# Substitutions in a minibinder against a terminase small subunit

The target was the terminase small subunit from an unclassified Mesorhizobium, or possibly one domain of it. Its binding site combined helical surfaces rich in arginine and lysine, a few small hydrophobic patches and an adjoining loop.

Target sequence: MALELTESKSAFAKRLNASKARISQLVKAGLPCTSQGQVRIDAALRWIRENVNASPGRPQGSANSDDGELLAARVRLVTLQADRAETELAVRRGELISKHAAAIGVRAMVRTLRDNILNIPSRYGAEIAAELDVDHPKLAAALEVLLRNALVEIAKRPRPSYFEAEALASQPAIWEKGGL

Starting minibinder: MPLFDELEPEERVDYVFAFARRNGLPPPSRREAERIAKSLVNVYEIFDPDSPEGDEIAIEVYREVIGR

Predicted starting complex, target first:
């Protein structure tokens, strides 16, 4: 469930390392709040990014200009940290995995299948050789060559990367939005 | 080290050009390199790129695409 996070003006001031008076000034200027005076955190951070500027080209020494630059920098930092935390949470919930982790997982699955296939001559060769009344080592060697050649033929088939837009376009719409 | 499948398409093409030089193979056209790169995605998923076996299969793919 998506919850809108709110907090007191005092807590929001601490979040931005700003005075409560500064936050009150921003509220008067339109900072998003609830009807009960709680600051809508995400909306307020976006509002500050859009409505509070450093004075470009302004000489150092203006307290109001420096205060605005520090506030804008703090908002960018806090926003980046929140985005990072949201991404980390999505990973923990199993909603996202990294591209590298996905690549490793697919590789491991393919290699396990390859190994199981190539293990057929040693695992079943003696039984089959006995059933057919043939030399076991010769049968096992022939089977190994055949299975390896089959894997080579499969490996030679061209495909796009699993992470290219072409491959993702053949997936359900939800995967179009994934950062795999 | 990223896996071959993780590389951007241009990086995989660059790999093919480097592969050709390393193995003394005739240089490919851009289009040929793109085709080889797509085949190598599967080759290196199944066989190790640093193994003699992986190299042999990659060379076979290379020669089949360029026909030389």
């Amino acid at each position: 469930m998506a919850l809108e996070l709110t907090e007191s003006k005092s807590a929001f001031a601490k979040r931005l390392n700003a005075s409560k008076a500064r936050i009150s000034q921003l509220v008067k200027a339109g900072l998003p709040c609830t009807s009960q005076g709680q600051v809508r955190i995400d909306a307020a951070l976006r509002w500050i990014r859009e409505n509070v500027n450093a004075s470009p080209g302004r000489p150092q020494g203006s307290a109001n200009s420096d205060d605005g630059e520090l506030l804008a920098a703090r908002v960018r930092l806090v926003t980046l940290q929140a985005d990072r935390a949201e991404t980390e949470l999505a990973v923990r919930r199993g909603e996202l995995i990294s591209k590298h982790a996905a690549a490793i997982g697919v590789r491991a699955m393919v290699r396990t299948l390859r190994d199981n296939i190539l293990n057929i001559p040693s695992r079943y060769g003696a039984e089959i050789a006995a059933e057919l009344d043939v030399d076991h080592p010769k049968l096992a060697a022939a089977l190994e060559v055949l299975l390896r050649n089959a894997l080579v033929e499969i490996a030679k088939r061209p495909r796009p990367s699993y992470f290219e837009a072409e491959a993702l376009a053949s997936q359900p719409a939800i995967w179009e939005k994934g950062g795999l | 080290m990223p896996l071959f499948d993780e590389l951007e398409p241009e990086e995989r093409v660059d790999y093919v050009f480097a592969f050709a030089r390393r193995n003394g193979l005739p240089p490919p056209s851009r289009r040929e390199a793109e085709r080889i790169a797509k085949s190598l995605v599967n080759v290196y998923e199944i066989f190790d790129p640093d193994s003699p076996e992986g190299d042999e299969i990659a060379i076979e793919v290379y020669r089949e695409v360029i026909g030389r």

All structures and binding outcomes described here came from computation, with no experimental measurement behind them.

Residues numbered up to 68 belong to the binder, and those from 99 upward to the target. At the start, the binder's N-terminal loop lay against both the target's K99–R114 helical stretch and its R157–E164 loop. Binder helix 2 ran through the middle of the site, while helix 3 faced the helical stretch from R148 to K156. Each trial was built on and compared with the best design so far, called the reference.

## Trial 1: E64D

Substituting E64D in helix 3 left predicted affinity about level, so the starting design remained the reference. Aspartate, though a methylene shorter than glutamate, still made the salt bridge to target K156.

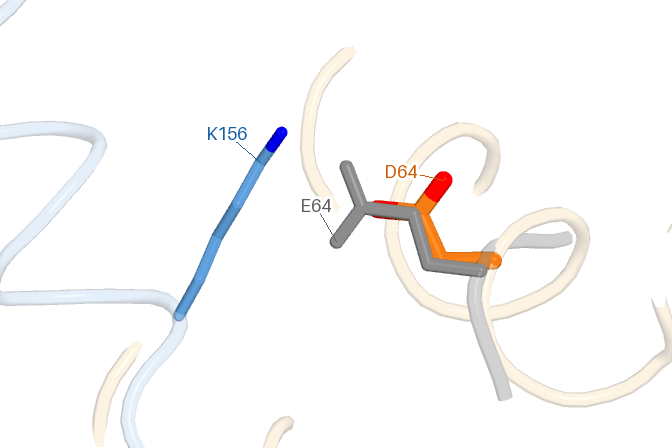
E64D beside target K156, with the old side chain in gray, the new one in orange and the target in blue. These views use one predicted model apiece and draw its polar contacts as dashes; a bond that most other predictions lack is treated as absent in the text.

## Trial 2: F47Y

F47Y, in the loop after helix 2, was predicted to improve binding and became the reference. Phenylalanine had rested against target L151, V152 and A155. Tyrosine kept only A155 among these and made a backbone hydrogen bond to R111, while neighbouring I46 lost its own. A more polar ring may suit this arginine-lined edge, but the contacts alone did not explain the gain.

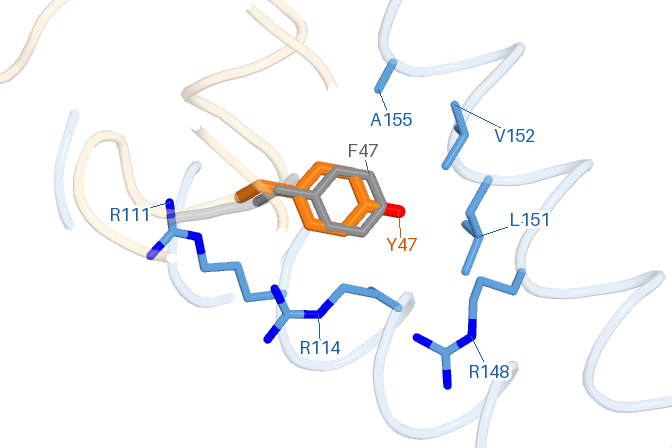
F47Y among target R111, R114, R148, L151, V152 and A155.

## Trial 3: D5E

With D5E in the N-terminal loop, predicted affinity rose, and the substitution was carried forward. Aspartate had paired with target R159 and contacted S161, Y162 and F163. Glutamate kept the backbone hydrogen bond to S161 but now lay against A103 and formed a salt bridge with R107. Elsewhere, I46 picked up V110 and Y47 picked up R114, while V41 released R159 and E45 released R107. The longer acid may have reached the surrounding arginines more comfortably.

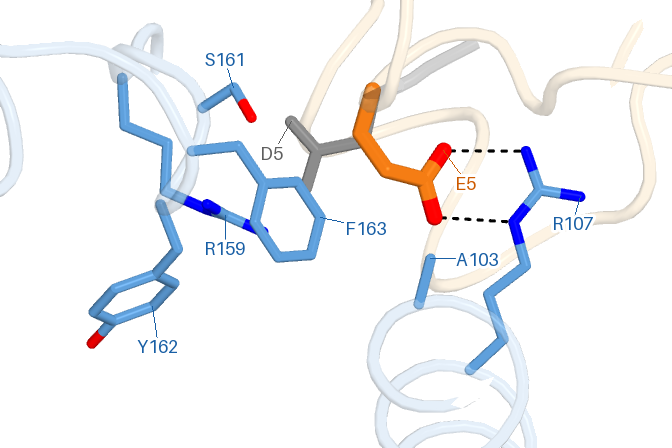
D5E with target A103, R107, R159, S161, Y162 and F163.

## Trial 4: V41F

V41F in helix 2 gave a comparable predicted binder and was not kept. Valine had touched only target S161, whereas the ring spread across R159, S161 and Y162. E8 gained a salt bridge to K99, but E5 lost contacts with A103 and S161, and E6 its backbone hydrogen bond to K99. The gains and losses may have cancelled.

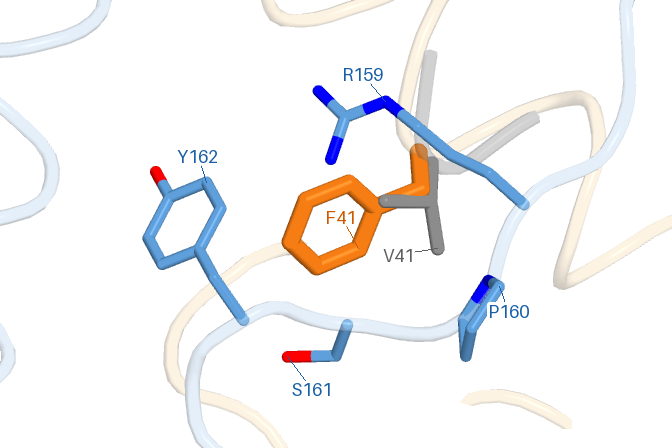
V41F beside target R159, P160, S161 and Y162.

## Trial 5: P9L, N42F and D48E

Together, P9L, N42F and D48E made little difference to predicted affinity, and the reference stood. In helix 2, N42 had hydrogen-bonded to target R159 and the backbone of I154, A155 and R157. Phenylalanine gave up those bonds and simply packed against I154, A155 and R159. In the following loop, E48 turned a glancing contact with R111 into a salt bridge, while L9 in helix 1 had no lasting partner. Opposing effects could have been hidden within the group.

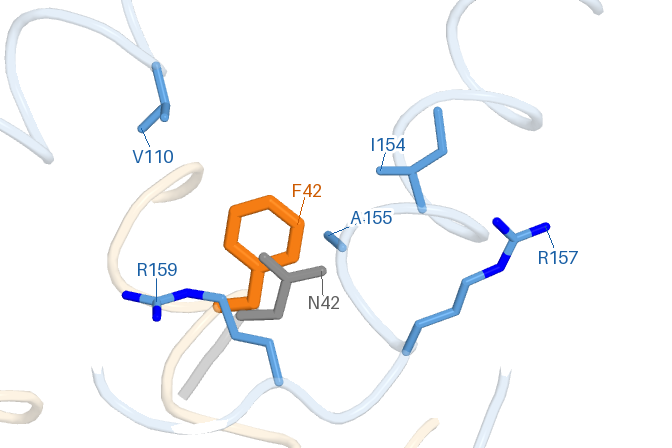
N42F with target V110, I154, A155, R157 and R159.

## Trial 6: E32Q, V41F and E45D

The helix 2 substitutions E32Q, V41F and E45D produced a better predicted binder, and all three entered the reference. Position 32 stayed clear of the target. F41 extended valine's contact with S161 to R159 and P160. D45 kept glutamate's salt bridge to R159 and backbone hydrogen bond to R111, and added packing against V110. Meanwhile, E5 left A103 and R107 for R159, S161 and Y162.

Since V41F alone had been neutral, the gain presumably needed at least one of its companions, though no single substitution could be credited.

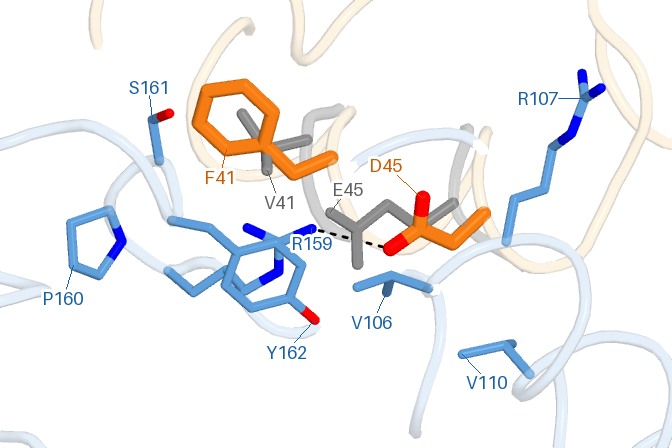
E45D and V41F with target V106, R107, V110 and R159 through Y162.

## Trial 7: K38F

Predicted affinity fell sharply with K38F in helix 2, and the variant was discarded. K38 had shared a backbone-to-backbone hydrogen bond with target R159. The variant could not be placed reliably on the target, so its contacts were unknown. Phenylalanine can make the same backbone bond, which suggested that the trouble lay in fitting a bulky ring beside the target loop or in losing the lysine side chain.

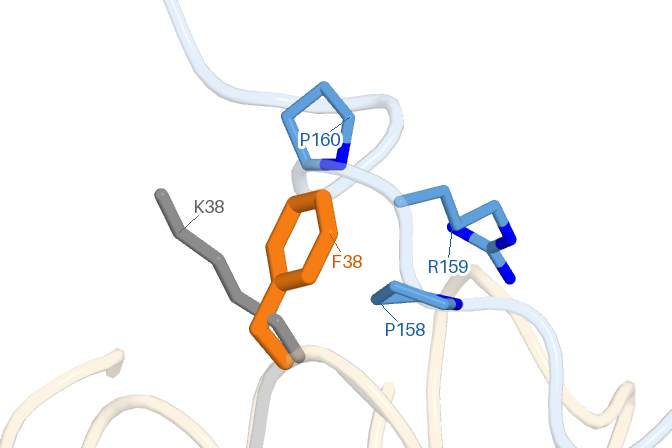
K38F laid onto the earlier design's pose, near target P158, R159 and P160.

## Trial 8: E5K

E5K in the N-terminal loop was predicted to impair binding severely, so glutamate stayed. E5 had formed a salt bridge with target R159 and hydrogen bonds to S161 and the Y162 backbone. Lysine lost these, bonding instead to the A103 backbone and lying against A103 and F163. The E8–K99 salt bridge also disappeared, as did packing of F41 against P160 and D45 against V110. Both acids had found an arginine partner here, so a positive charge was probably repelled.

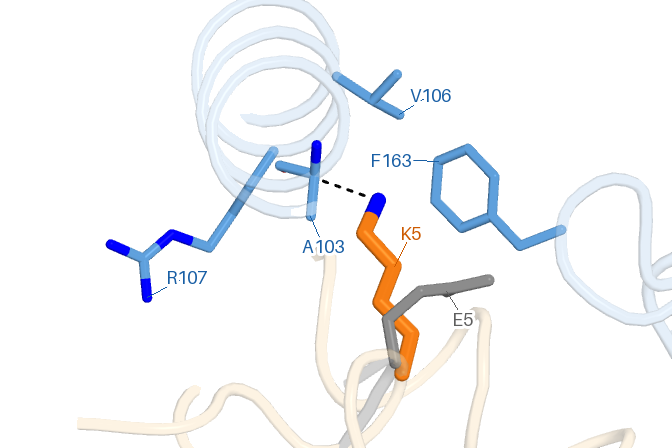
E5K with target A103, V106, R107 and F163, the old binder laid onto the new pose.

## Trial 9: I59V

I59V in helix 3 scarcely moved predicted affinity and was not adopted. Neither side chain engaged the target. The salt bridge between binder D48 and target R111 dropped out at no evident cost.

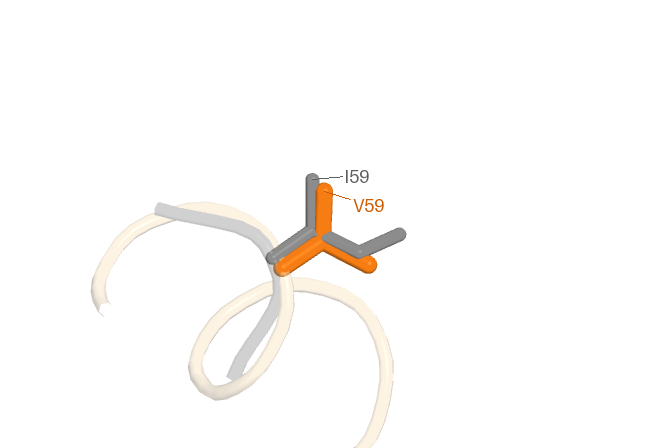
I59V, with no target residue near enough to be drawn.

## Trial 10: P9V, R31E and I66V

Combining P9V, R31E and I66V, one in each helix, left predicted binding much as before, and the reference was retained. Valine at position 9 only grazed target E164, as proline had. Positions 31 and 66 lay outside the interface, which probably explained why even a charge reversal was tolerated.

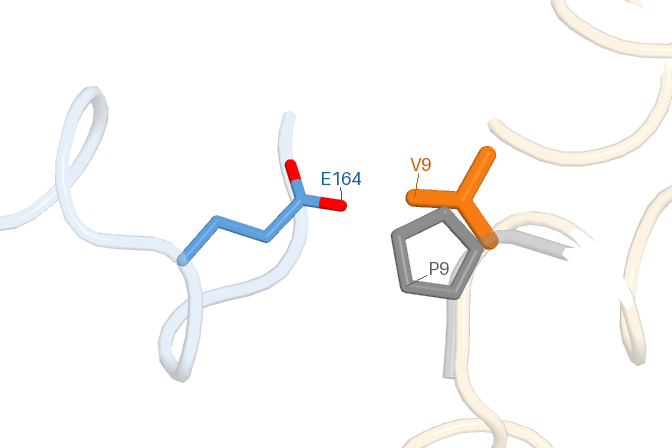
P9V near target E164.

## Trial 11: M1N, R31E and D55N

The variant carrying M1N, R31E and D55N was neither a better nor a poorer predicted binder, and was set aside. At the N-terminus, asparagine brushed target H100, where methionine had made no persistent contact. Positions 31 and 55 had no target partner before or after their charges changed.

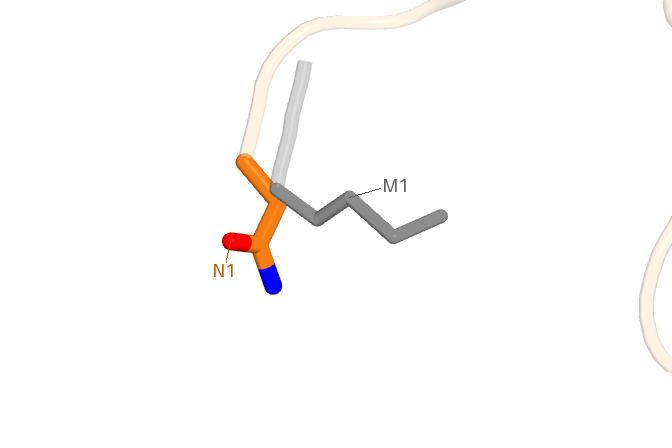
M1N, with no target residue within drawing distance.

## Trial 12: I46P

I46P, at the end of helix 2, made a far poorer predicted binder and was rejected. Isoleucine had nestled among target V110, R114 and A155, with a backbone hydrogen bond to R114. No dependable bound arrangement emerged for the variant. Proline lacks an amide hydrogen and restricts the backbone, so it may have distorted this central segment as well as removing isoleucine's packing.

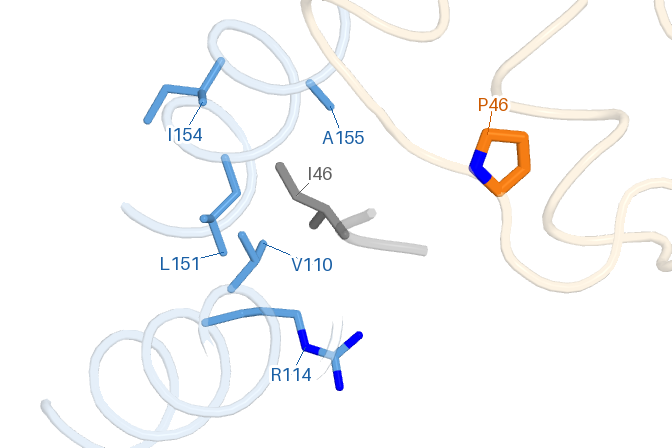
I46P laid onto the earlier design's pose, among target V110, R114, L151, I154 and A155.

## Trial 13: E60Q

Predicted affinity held steady with E60Q in helix 3, and the reference did not change. The salt bridge to target K156 became a hydrogen bond with some packing. A neutral amide apparently sufficed, perhaps because binder E64 still offered that lysine a negative charge.

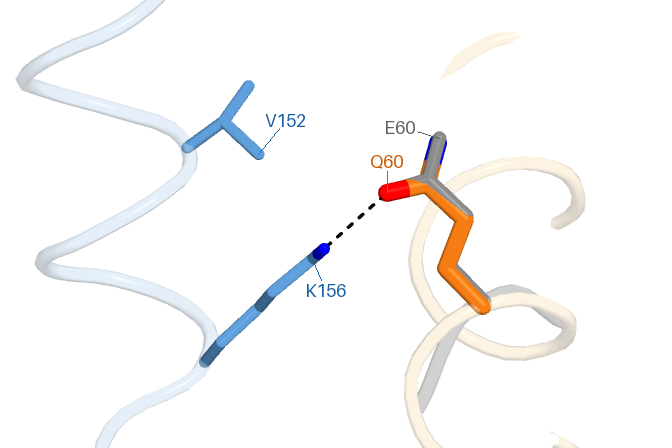
E60Q beside target V152 and K156.

## Trial 14: P52A

P52A in helix 3 had no appreciable effect on predicted binding and was not carried forward. Neither residue made sustained contact with the target. The D48–R111 salt bridge was again lost, suggesting that it was dispensable.

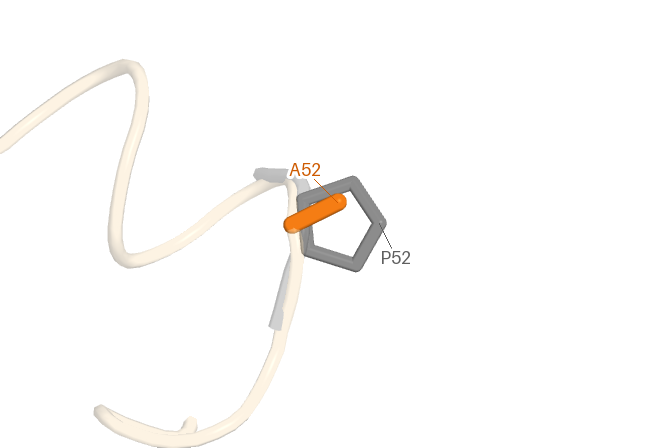
P52A, with no target residue close enough to appear.

## Trial 15: P9V

On its own, P9V in helix 1 left predicted affinity essentially unchanged, and proline stayed. Both residues merely skimmed target E164, as might be expected at the rim of an interface. I46 lost its contact with V110 without apparent penalty.

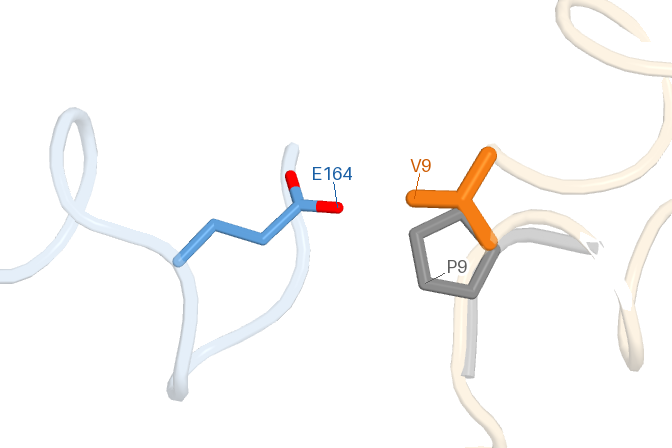
P9V alongside target E164.

## Trial 16: E56R

E56R in helix 3 yielded a similar predicted binder and did not replace the reference. Neither glutamate nor arginine held a target contact. Unlike position 5, this position probably lay too far from the target's basic side chains for its charge to matter.

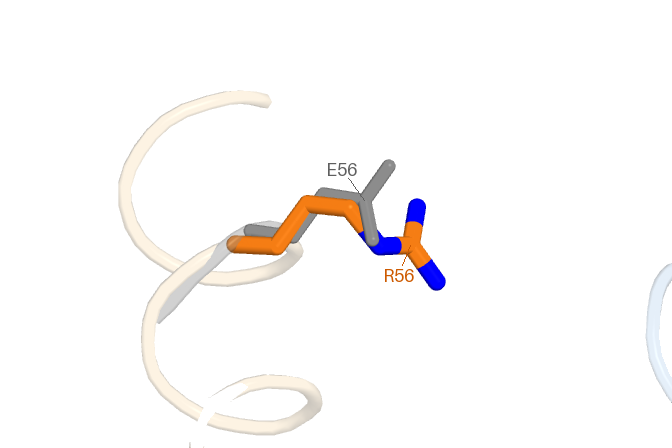
E56R, with no target residue in drawing range.

## The final design

The best design was the one from trial 6, carrying D5E, E32Q, V41F, E45D and F47Y. It was a far better predicted binder than the start, and its interface was modelled with confidence.

Final sequence: MPLFEELEPEERVDYVFAFARRNGLPPPSRRQAERIAKSLFNVYDIYDPDSPEGDEIAIEVYREVIGR

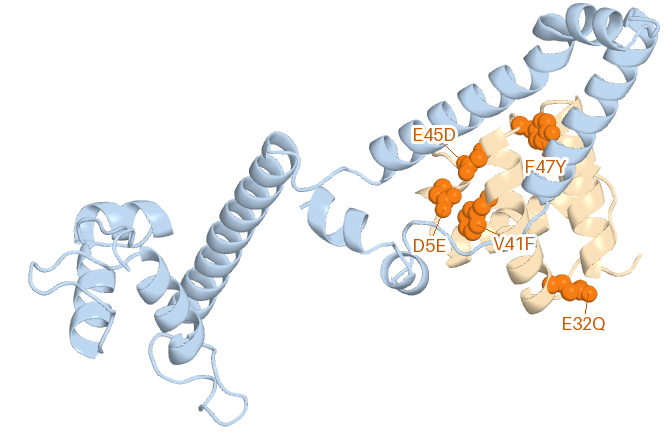
The whole final complex, with the target in pale blue, the binder in pale orange and the side chains that differ from the start as orange spheres.

## What this target wants from a binder

The predictions favoured acidic side chains facing the target's basic surface. The evidence was clearest at binder position 5, where glutamate outperformed aspartate and, in the final model, joined D45 in pairing with target R159. E8 met K99, E53 met R148, and E60 and E64 shared K156, although glutamine at 60 or aspartate at 64 served about equally.

At the centre, the favoured design held binder residues 38 to 47 close to the target, with backbone hydrogen bonds to R111, R114, A155 and R159. It placed a hydrophobic isoleucine at 46 and tyrosine in preference to phenylalanine at 47. Phenylalanine at 41 and aspartate at 45 were favoured only as part of a group with Q32.

The predictions argued strongly against lysine at 5, phenylalanine at 38 and proline at 46. The substitutions tried at peripheral positions 1, 9, 31, 52, 55, 56, 59 and 66 were tolerated but brought no gain in predicted affinity.